# Side-chain changes in a minibinder against a Single Cache domain-containing protein

The target is a Single Cache domain-containing protein.

Target sequence: MNGKALFTNILLLGGLFCSASSAFSQSSPPTSEVAKQTEALVDKAAALIDSKGQEAFSAFRVKGSEWFHGDTYLFVYDLKANVLLNPAFPAREGTNVSGQKDTNGKLLHDVMIQTAETKGSGWVDYMFLRPGQTEPSHKWTYVKAVKINGTPGLVGSGFYSE

Starting binder sequence: SDEEERKRVYRKLRELLEELEELVEKYQKTEGKEREKVEEEIEEVIEDIKSGMYFGKKLGDVSEFERQLKKLLKRVQ

Predicted starting complex, target first:
């Protein structure tokens, strides 16, 4: 006698739990003109880097230009966290910033890289030195993935909340 | 490594202090609008040294760079 027991598991009502992980690419800054201008600046810089590669960097160093004035500057990392461009803090160029923390313990640079890798672009907030100051301030930064002469990286710029 | 990063930052700080010394000498020999441009360059290099020391303090002692900066600043006061 061949008896095969068939178990029918009717176990389905999907309570699909849609808890999105919020580990990186955190909240955005409040909507404001400076936030829109920052996104537009980074989008424009990203397009220039994608078309010209490192040749774009000389324009980003020009003090008084749309790219570098007051608290506004662009920076560029490769995806290994090497600093390729920072005209506001040039002693950082050629250093590796992986694992560095802000004054609140946030891994700001690693979060930026993960944002660029996983989402292509997004906002990150952190504490960072303000040009011409001696104390860090709260900063919102928009980052965007780029190709730098074929090498993956990111470009970013931000504004200080105060 | 941290030691490699420290060496890179320290080399940049030395280069910036050399640049500042050249600008201070130029400042002492110029007047008018030329001096005003040299003053702007001096202010920029000072800011770069100060920010370099801010990040350099996380990697090691920067007190020698701070002493050199103070010495140069007295020559333009």
């Amino acid at each position: 006698m061949n008896g095969k027991a068939l178990f029918t598991n009717i176990l389905l009502l999907g309570g699909l739990f849609c808890s999105a992980s919020s580990a990186f690419s955190q909240s955005s800054p409040p909507t404001s003109e400076v936030a829109k201008q920052t996104e537009a600046l980074v989008d424009k810089a990203a397009a220039l880097i994608d078309s010209k590669g490192q040749e774009a960097f000389s324009a980003f160093r020009v003090k008084g230009s749309e790219w570098f004035h007051g608290d506004t500057y662009l920076f560029v990392y490769d995806l290994k966290a090497n600093v390729l461009l920072n005209p506001a803090f040039p002693a950082r160029e050629g250093t590796n910033v992986s694992g560095q923390k802000d004054t609140n313990g946030k891994l700001l640079h690693d979060v930026m890289i993960q944002t660029a890798e996983t989402k292509g672009s997004g906002w990150v907030d952190y504490m960072f030195l303000r040009p011409g100051q001696t104390e860090p301030s709260h900063k919102w930064t928009y980052v965007k993935a780029v190709k730098i002469n074929g090498t993956p990286g990111l470009v970013g710029s931000g504004f200080y909340s105060e | 490594s941290d030691e490699e990063e420290r060496k890179r930052v320290y080399r940049k700080l030395r280069e910036l202090l050399e640049e500042l010394e050249e600008l201070v000498e130029k400042y002492q020999k110029t007047e008018g609008k030329e001096r005003e441009k040299v003053e702007e360059e001096i202010e920029e290099v000072i800011e770069d040294i100060k920010s370099g020391m801010y990040f350099g303090k996380k990697l090691g002692d920067v007190s020698e760079f701070e002493r050199q900066l103070k010495k140069l600043l007295k020559r333009v006061q």

All structures and effects described here are computed predictions, untested by experiment.

## 1. Glu5→Leu

Glu5→Leu, in binder helix 1, ranks far below the starting design. The glutamate lies against target Thr95 and Asn96 and hydrogen-bonds to the Asn96 backbone, whereas the mutant cannot be placed reliably. A leucine side chain cannot form that bond, which may explain the drop.

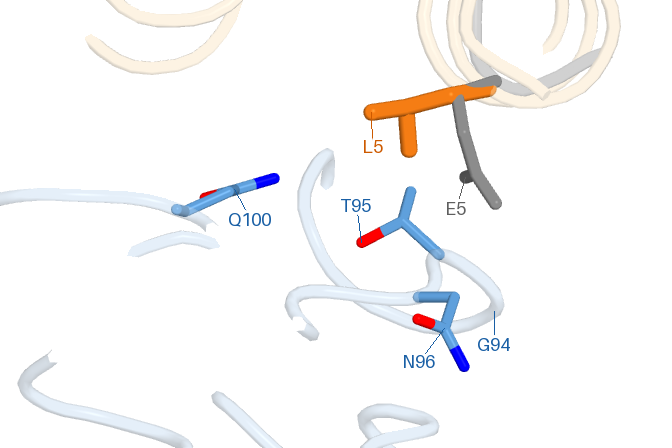
Glu5→Leu near target Thr95 and Asn96, with the old side chain in gray, the new one in orange and target residues in blue. The close-ups each come from a single predicted structure, whose polar contacts are dashed; some don't hold up in repeat predictions, and the text doesn't count them.

## 2. Phe55→Asp

With Phe55→Asp in helix 2, predicted affinity is much lower than for the starting design. The ring contacts target Phe89, Arg92, Phe128 and Leu129, and no dependable binding mode emerges without it. A small, charged side chain probably suits this largely hydrophobic patch poorly.

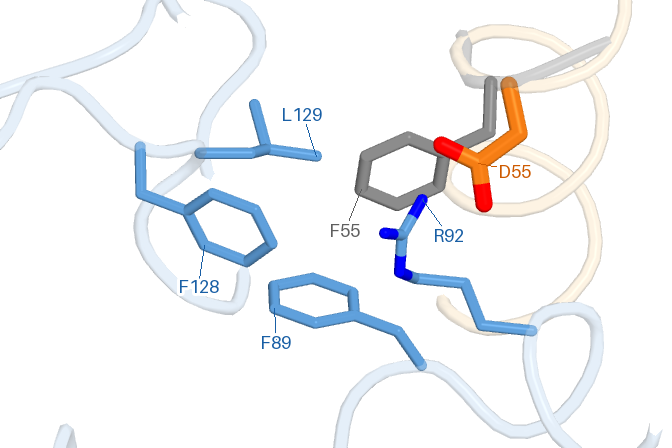
Phe55→Asp, overlaid on the earlier design's pose, with target Phe89, Arg92, Phe128 and Leu129.

## 3. Ser51→Asp

The helix 2 mutant Ser51→Asp scores below the starting design. Aspartate keeps serine's contact with target Phe89, reaches Leu129 and hydrogen-bonds to the Gly132 backbone. Binder Glu5 also gains a hydrogen bond to target Gln100, and binder Arg8 meets target Thr95. These gains do not explain the result, though a charge beside hydrophobic residues may cost more than they return.

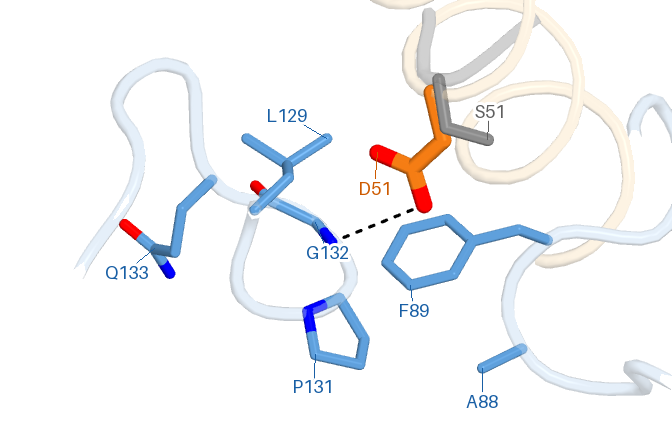
Ser51→Asp with target Phe89, Leu129 and Gly132.

## 4. Glu47→Arg

Glu47→Arg, in helix 2, is predicted to impair binding relative to the starting design. The glutamate touches target Gly132 and hydrogen-bonds to its backbone. Arginine, longer and oppositely charged, may be unable to do the same, but the mutant's placement is too uncertain to tell.

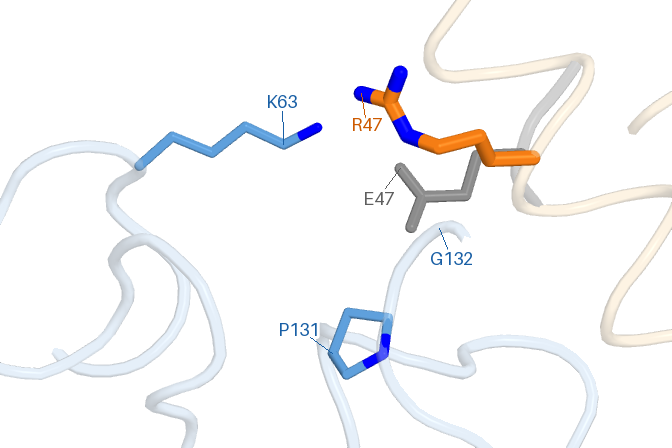
Glu47→Arg with target Lys63, Pro131 and Gly132.

## 5. Asp48→Phe

Asp48→Phe, also in helix 2, ranks higher than the starting design and is carried forward. Aspartate contacts target Pro90, while phenylalanine reaches both Pro90 and Ala88, and binder Arg8 gains contact with target Thr95. An aromatic ring plausibly matches the nonpolar proline and alanine better than a carboxylate does.

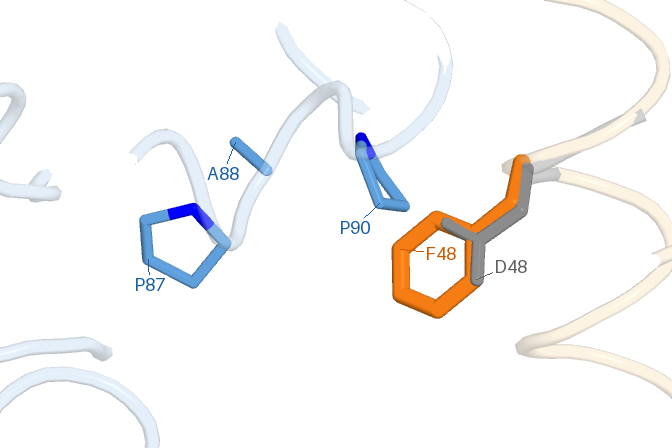
Asp48→Phe with target Pro87, Ala88 and Pro90.

## 6. Glu5→Leu

Made on the Phe48 design, Glu5→Leu scores far below the best design so far. It again removes the side chain that bonds to the backbone of target Asn96, and again leaves the complex poorly defined. Phe48 apparently cannot compensate.

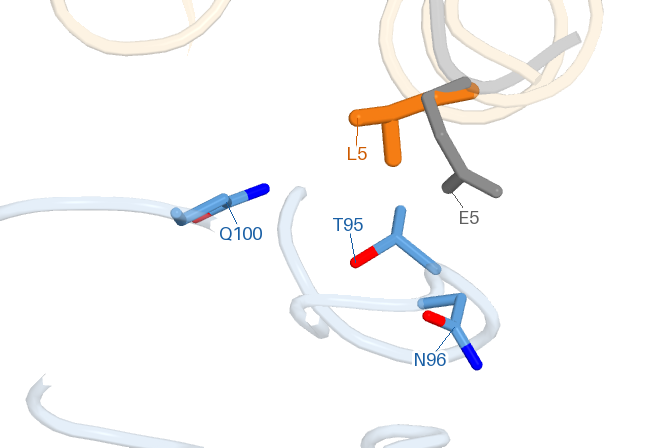
Glu5→Leu with target Thr95, Asn96 and Gln100.

## 7. Phe55→Leu

The Phe55→Leu mutant ranks much worse than the best design so far. Leucine is hydrophobic, yet it yields no reliable bound arrangement. The target patch of Phe89, Arg92, Phe128 and Leu129 seems to need the size or flat face of a ring as well.

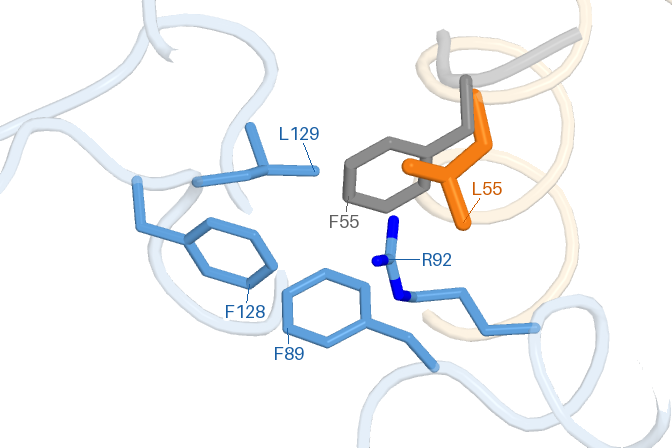
Phe55→Leu with target Phe89, Arg92, Phe128 and Leu129.

## 8. Tyr54→Ser

For Tyr54→Ser in helix 2, predicted affinity is far lower than for the best design so far. The tyrosine rests on target Leu129, which serine is probably too short to reach. The mutant's own contacts cannot be assigned with confidence.

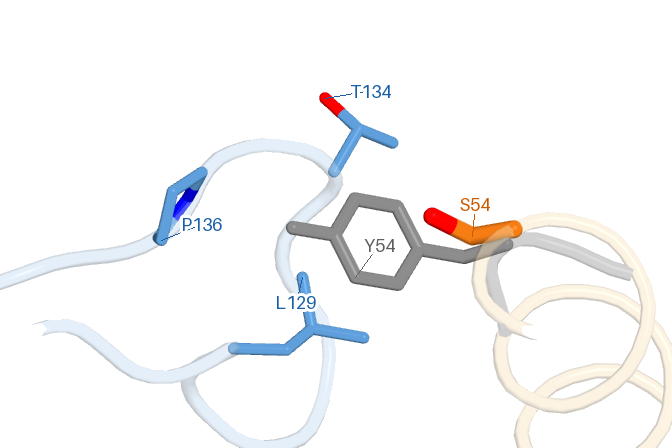
Tyr54→Ser, overlaid on the earlier design's pose, with target Leu129, Thr134 and Pro136.

## 9. Arg8→Tyr

Arg8→Tyr, in helix 1, ranks lower than the best design so far. Both side chains contact target Thr95, but in the mutant binder Glu5 loses its packing against target Asn96, and binder Phe48 parts from target Ala88. The rigid ring may shift how the binder sits.

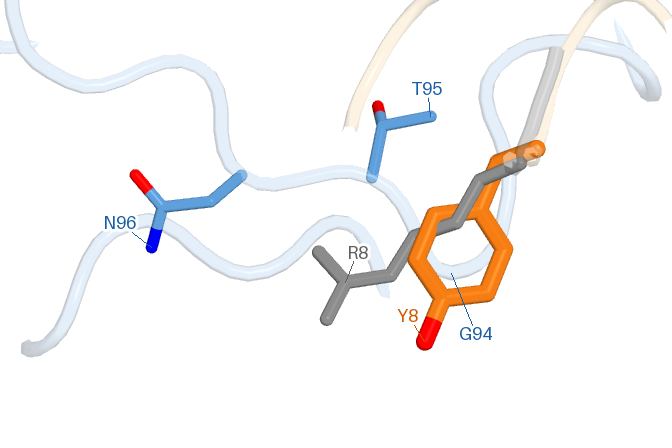
Arg8→Tyr with target Gly94, Thr95 and Asn96.

## 10. Tyr54→Phe

Tyr54→Phe is predicted to impair binding severely compared with the best design so far. Only the hydroxyl is removed, yet the binder's position becomes uncertain. That group therefore appears important, although tyrosine's contact with target Leu129 does not reveal why.

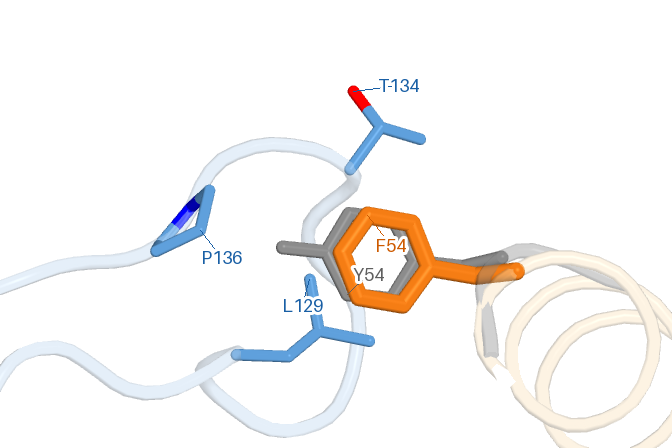
Tyr54→Phe with target Leu129, Thr134 and Pro136.

## 11. Phe55→Glu

The Phe55→Glu mutant scores far below the best design so far and has no well-defined binding mode. Glutamate could in principle pair with target Arg92, but it seems no substitute for a ring against target Phe89, Phe128 and Leu129, in keeping with the aspartate and leucine mutants.

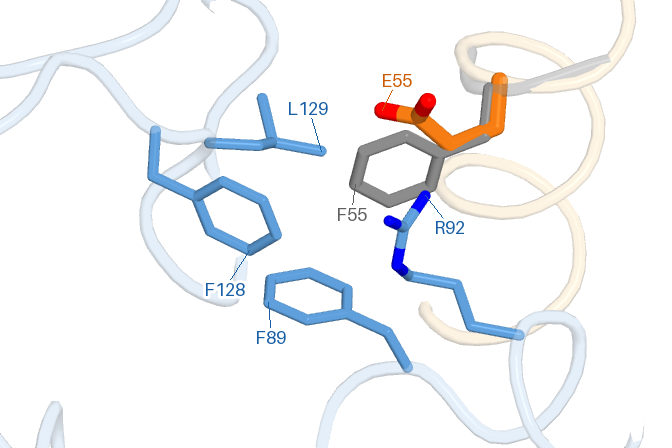
Phe55→Glu, overlaid on the earlier design's pose, with target Phe89, Arg92, Phe128 and Leu129.

## 12. Val9→Ile

Val9→Ile, in helix 1, scores above the best design so far and is kept alongside Phe48. Both side chains only graze target Ala91 and Thr95, and binder Phe48 loses contact with target Ala88. The contacts thus leave the gain unexplained, though the extra carbon may fill a little space at the interface.

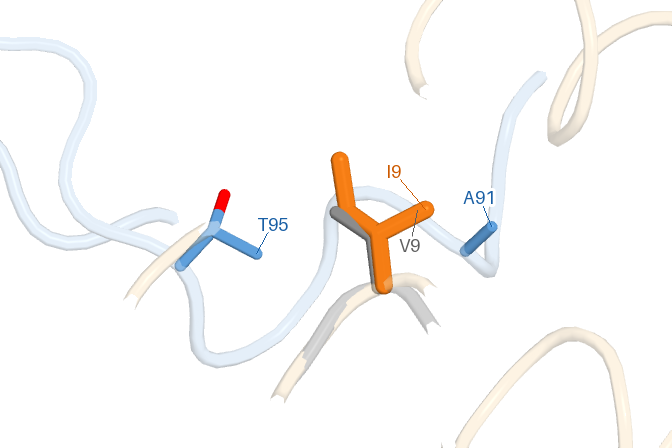
Val9→Ile with target Ala91 and Thr95.

## 13. Glu5→Asn

With Glu5→Asn, predicted affinity is much higher than for the best design so far, and the change joins Ile9 and Phe48. Asparagine no longer packs against target Asn96 but keeps the hydrogen bond to its backbone and the contact with Thr95. Binder Arg8, Ile9 and Lys12 gain contacts with target Gly94, Thr95 and Pro90, respectively. The shorter, neutral side chain may let helix 1 settle closer while preserving the bond.

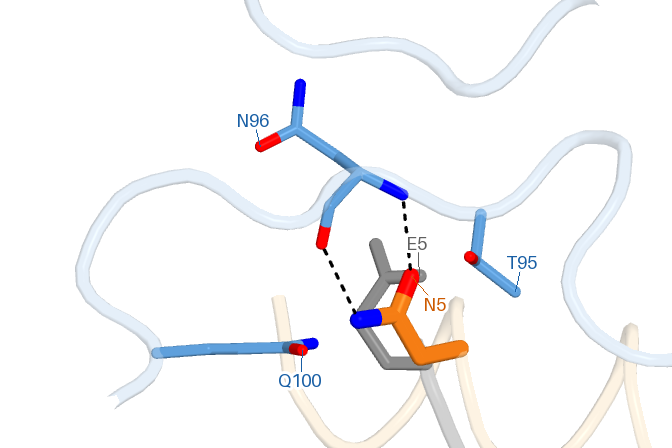
Glu5→Asn with target Thr95, Asn96 and Gln100.

## 14. Glu44→Asp

Glu44→Asp, in helix 2, ranks about level with the best design so far and is not kept. Glutamate only brushes target Lys63, whereas aspartate forms a salt bridge with it, and binder Glu47 gains a hydrogen bond to the target Gly132 backbone. These polar contacts may merely repay the cost of displacing water.

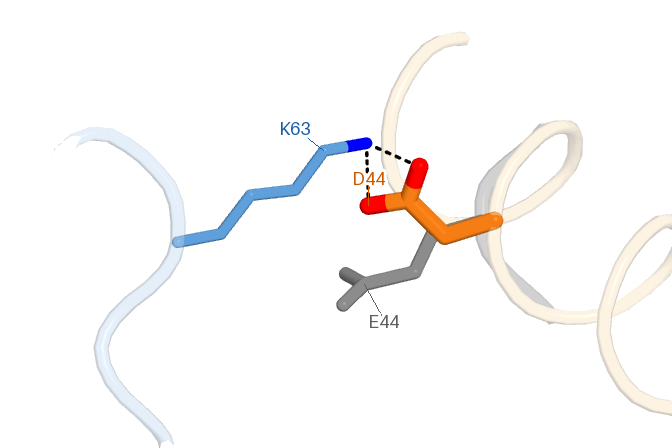
Glu44→Asp with target Lys63.

## 15. Asn5→Ala

The Asn5→Ala mutant ranks far worse than the best design so far. Alanine still touches target Thr95, but the hydrogen bond to the Asn96 backbone disappears, as does the contact of binder Ile9 with target Ala91. Together with the leucine mutants, this suggests that position 5 needs a hydrogen-bonding group and that small size is not enough.

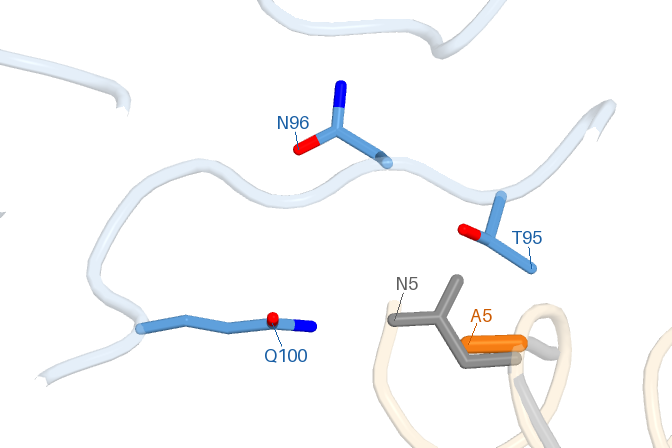
Asn5→Ala with target Thr95, Asn96 and Gln100.

## 16. Arg8→Gln

Arg8→Gln leaves predicted affinity essentially unchanged from the best design so far, and arginine stays. Glutamine keeps the contacts with target Gly94 and Thr95 and adds a hydrogen bond to the Glu93 backbone. Positive charge seems dispensable here, and flexibility may be what sets both residues apart from tyrosine.

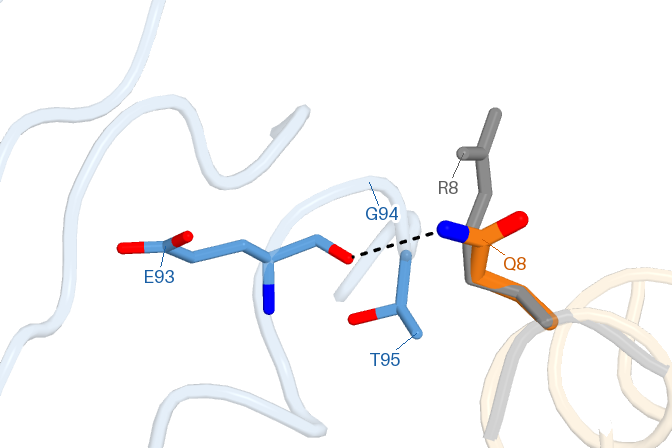
Arg8→Gln with target Glu93, Gly94 and Thr95.

## 17. Ser51→Thr

Ser51→Thr scores about the same as the best design so far and is not adopted. Threonine retains the contact with target Phe89 and adds Leu129 and Gly132, the latter now also touched by binder Glu47. The site appears to accept either small, neutral side chain more readily than aspartate, with no evident benefit from the added contacts.

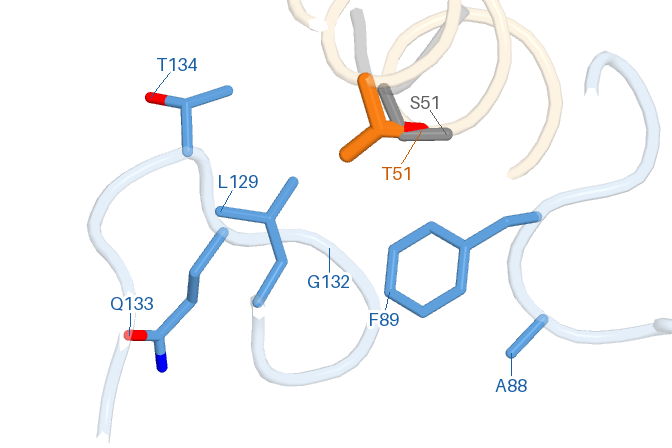
Ser51→Thr with target Phe89, Leu129 and Gly132.

## The final design and what the target favors

The best design overall is mutant 13, which carries Glu5→Asn/Val9→Ile/Asp48→Phe. It ranks far above the starting design, and its interface is predicted with confidence.

Final binder sequence: SDEENRKRIYRKLRELLEELEELVEKYQKTEGKEREKVEEEIEEVIEFIKSGMYFGKKLGDVSEFERQLKKLLKRVQ

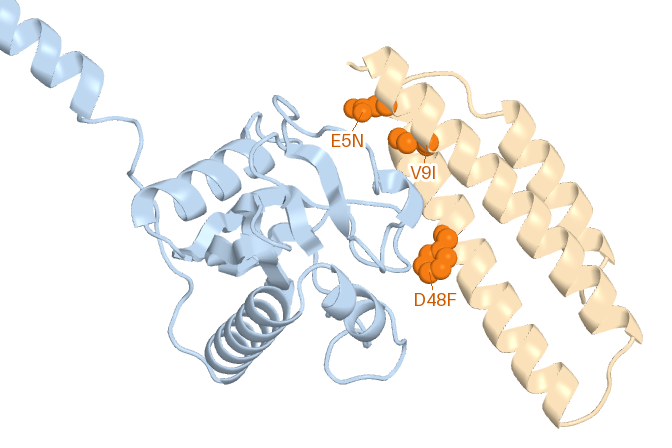
The final complex, with the target in pale blue, the binder in pale orange and the side chains of Glu5→Asn/Val9→Ile/Asp48→Phe as orange spheres.

On binder helix 1, the predictions favor a short, hydrogen-bonding side chain at position 5, where asparagine engages the backbone of target Asn96. Position 8 suits a flexible polar residue, arginine or glutamine, along target Gly94 and Thr95. Position 9 prefers isoleucine to valine beside target Ala91 and Thr95. Binder Lys12 contacts target Pro90 and Ala91, but no mutant tests its importance.

On helix 2, the predictions favor aromatic residues against the target's nonpolar surface: phenylalanine at 48 on Pro90, tyrosine with its hydroxyl at 54 on Leu129, and phenylalanine at 55 among Phe89, Arg92, Phe128 and Leu129. Serine or threonine serves at binder position 51, and either acidic residue at 44.

The predictions disfavor leucine or alanine at binder position 5, tyrosine at 8, arginine at 47, aspartate at 48 or 51, and every replacement tried at 54 and 55. An added hydrogen bond or salt bridge does not by itself signal higher predicted affinity.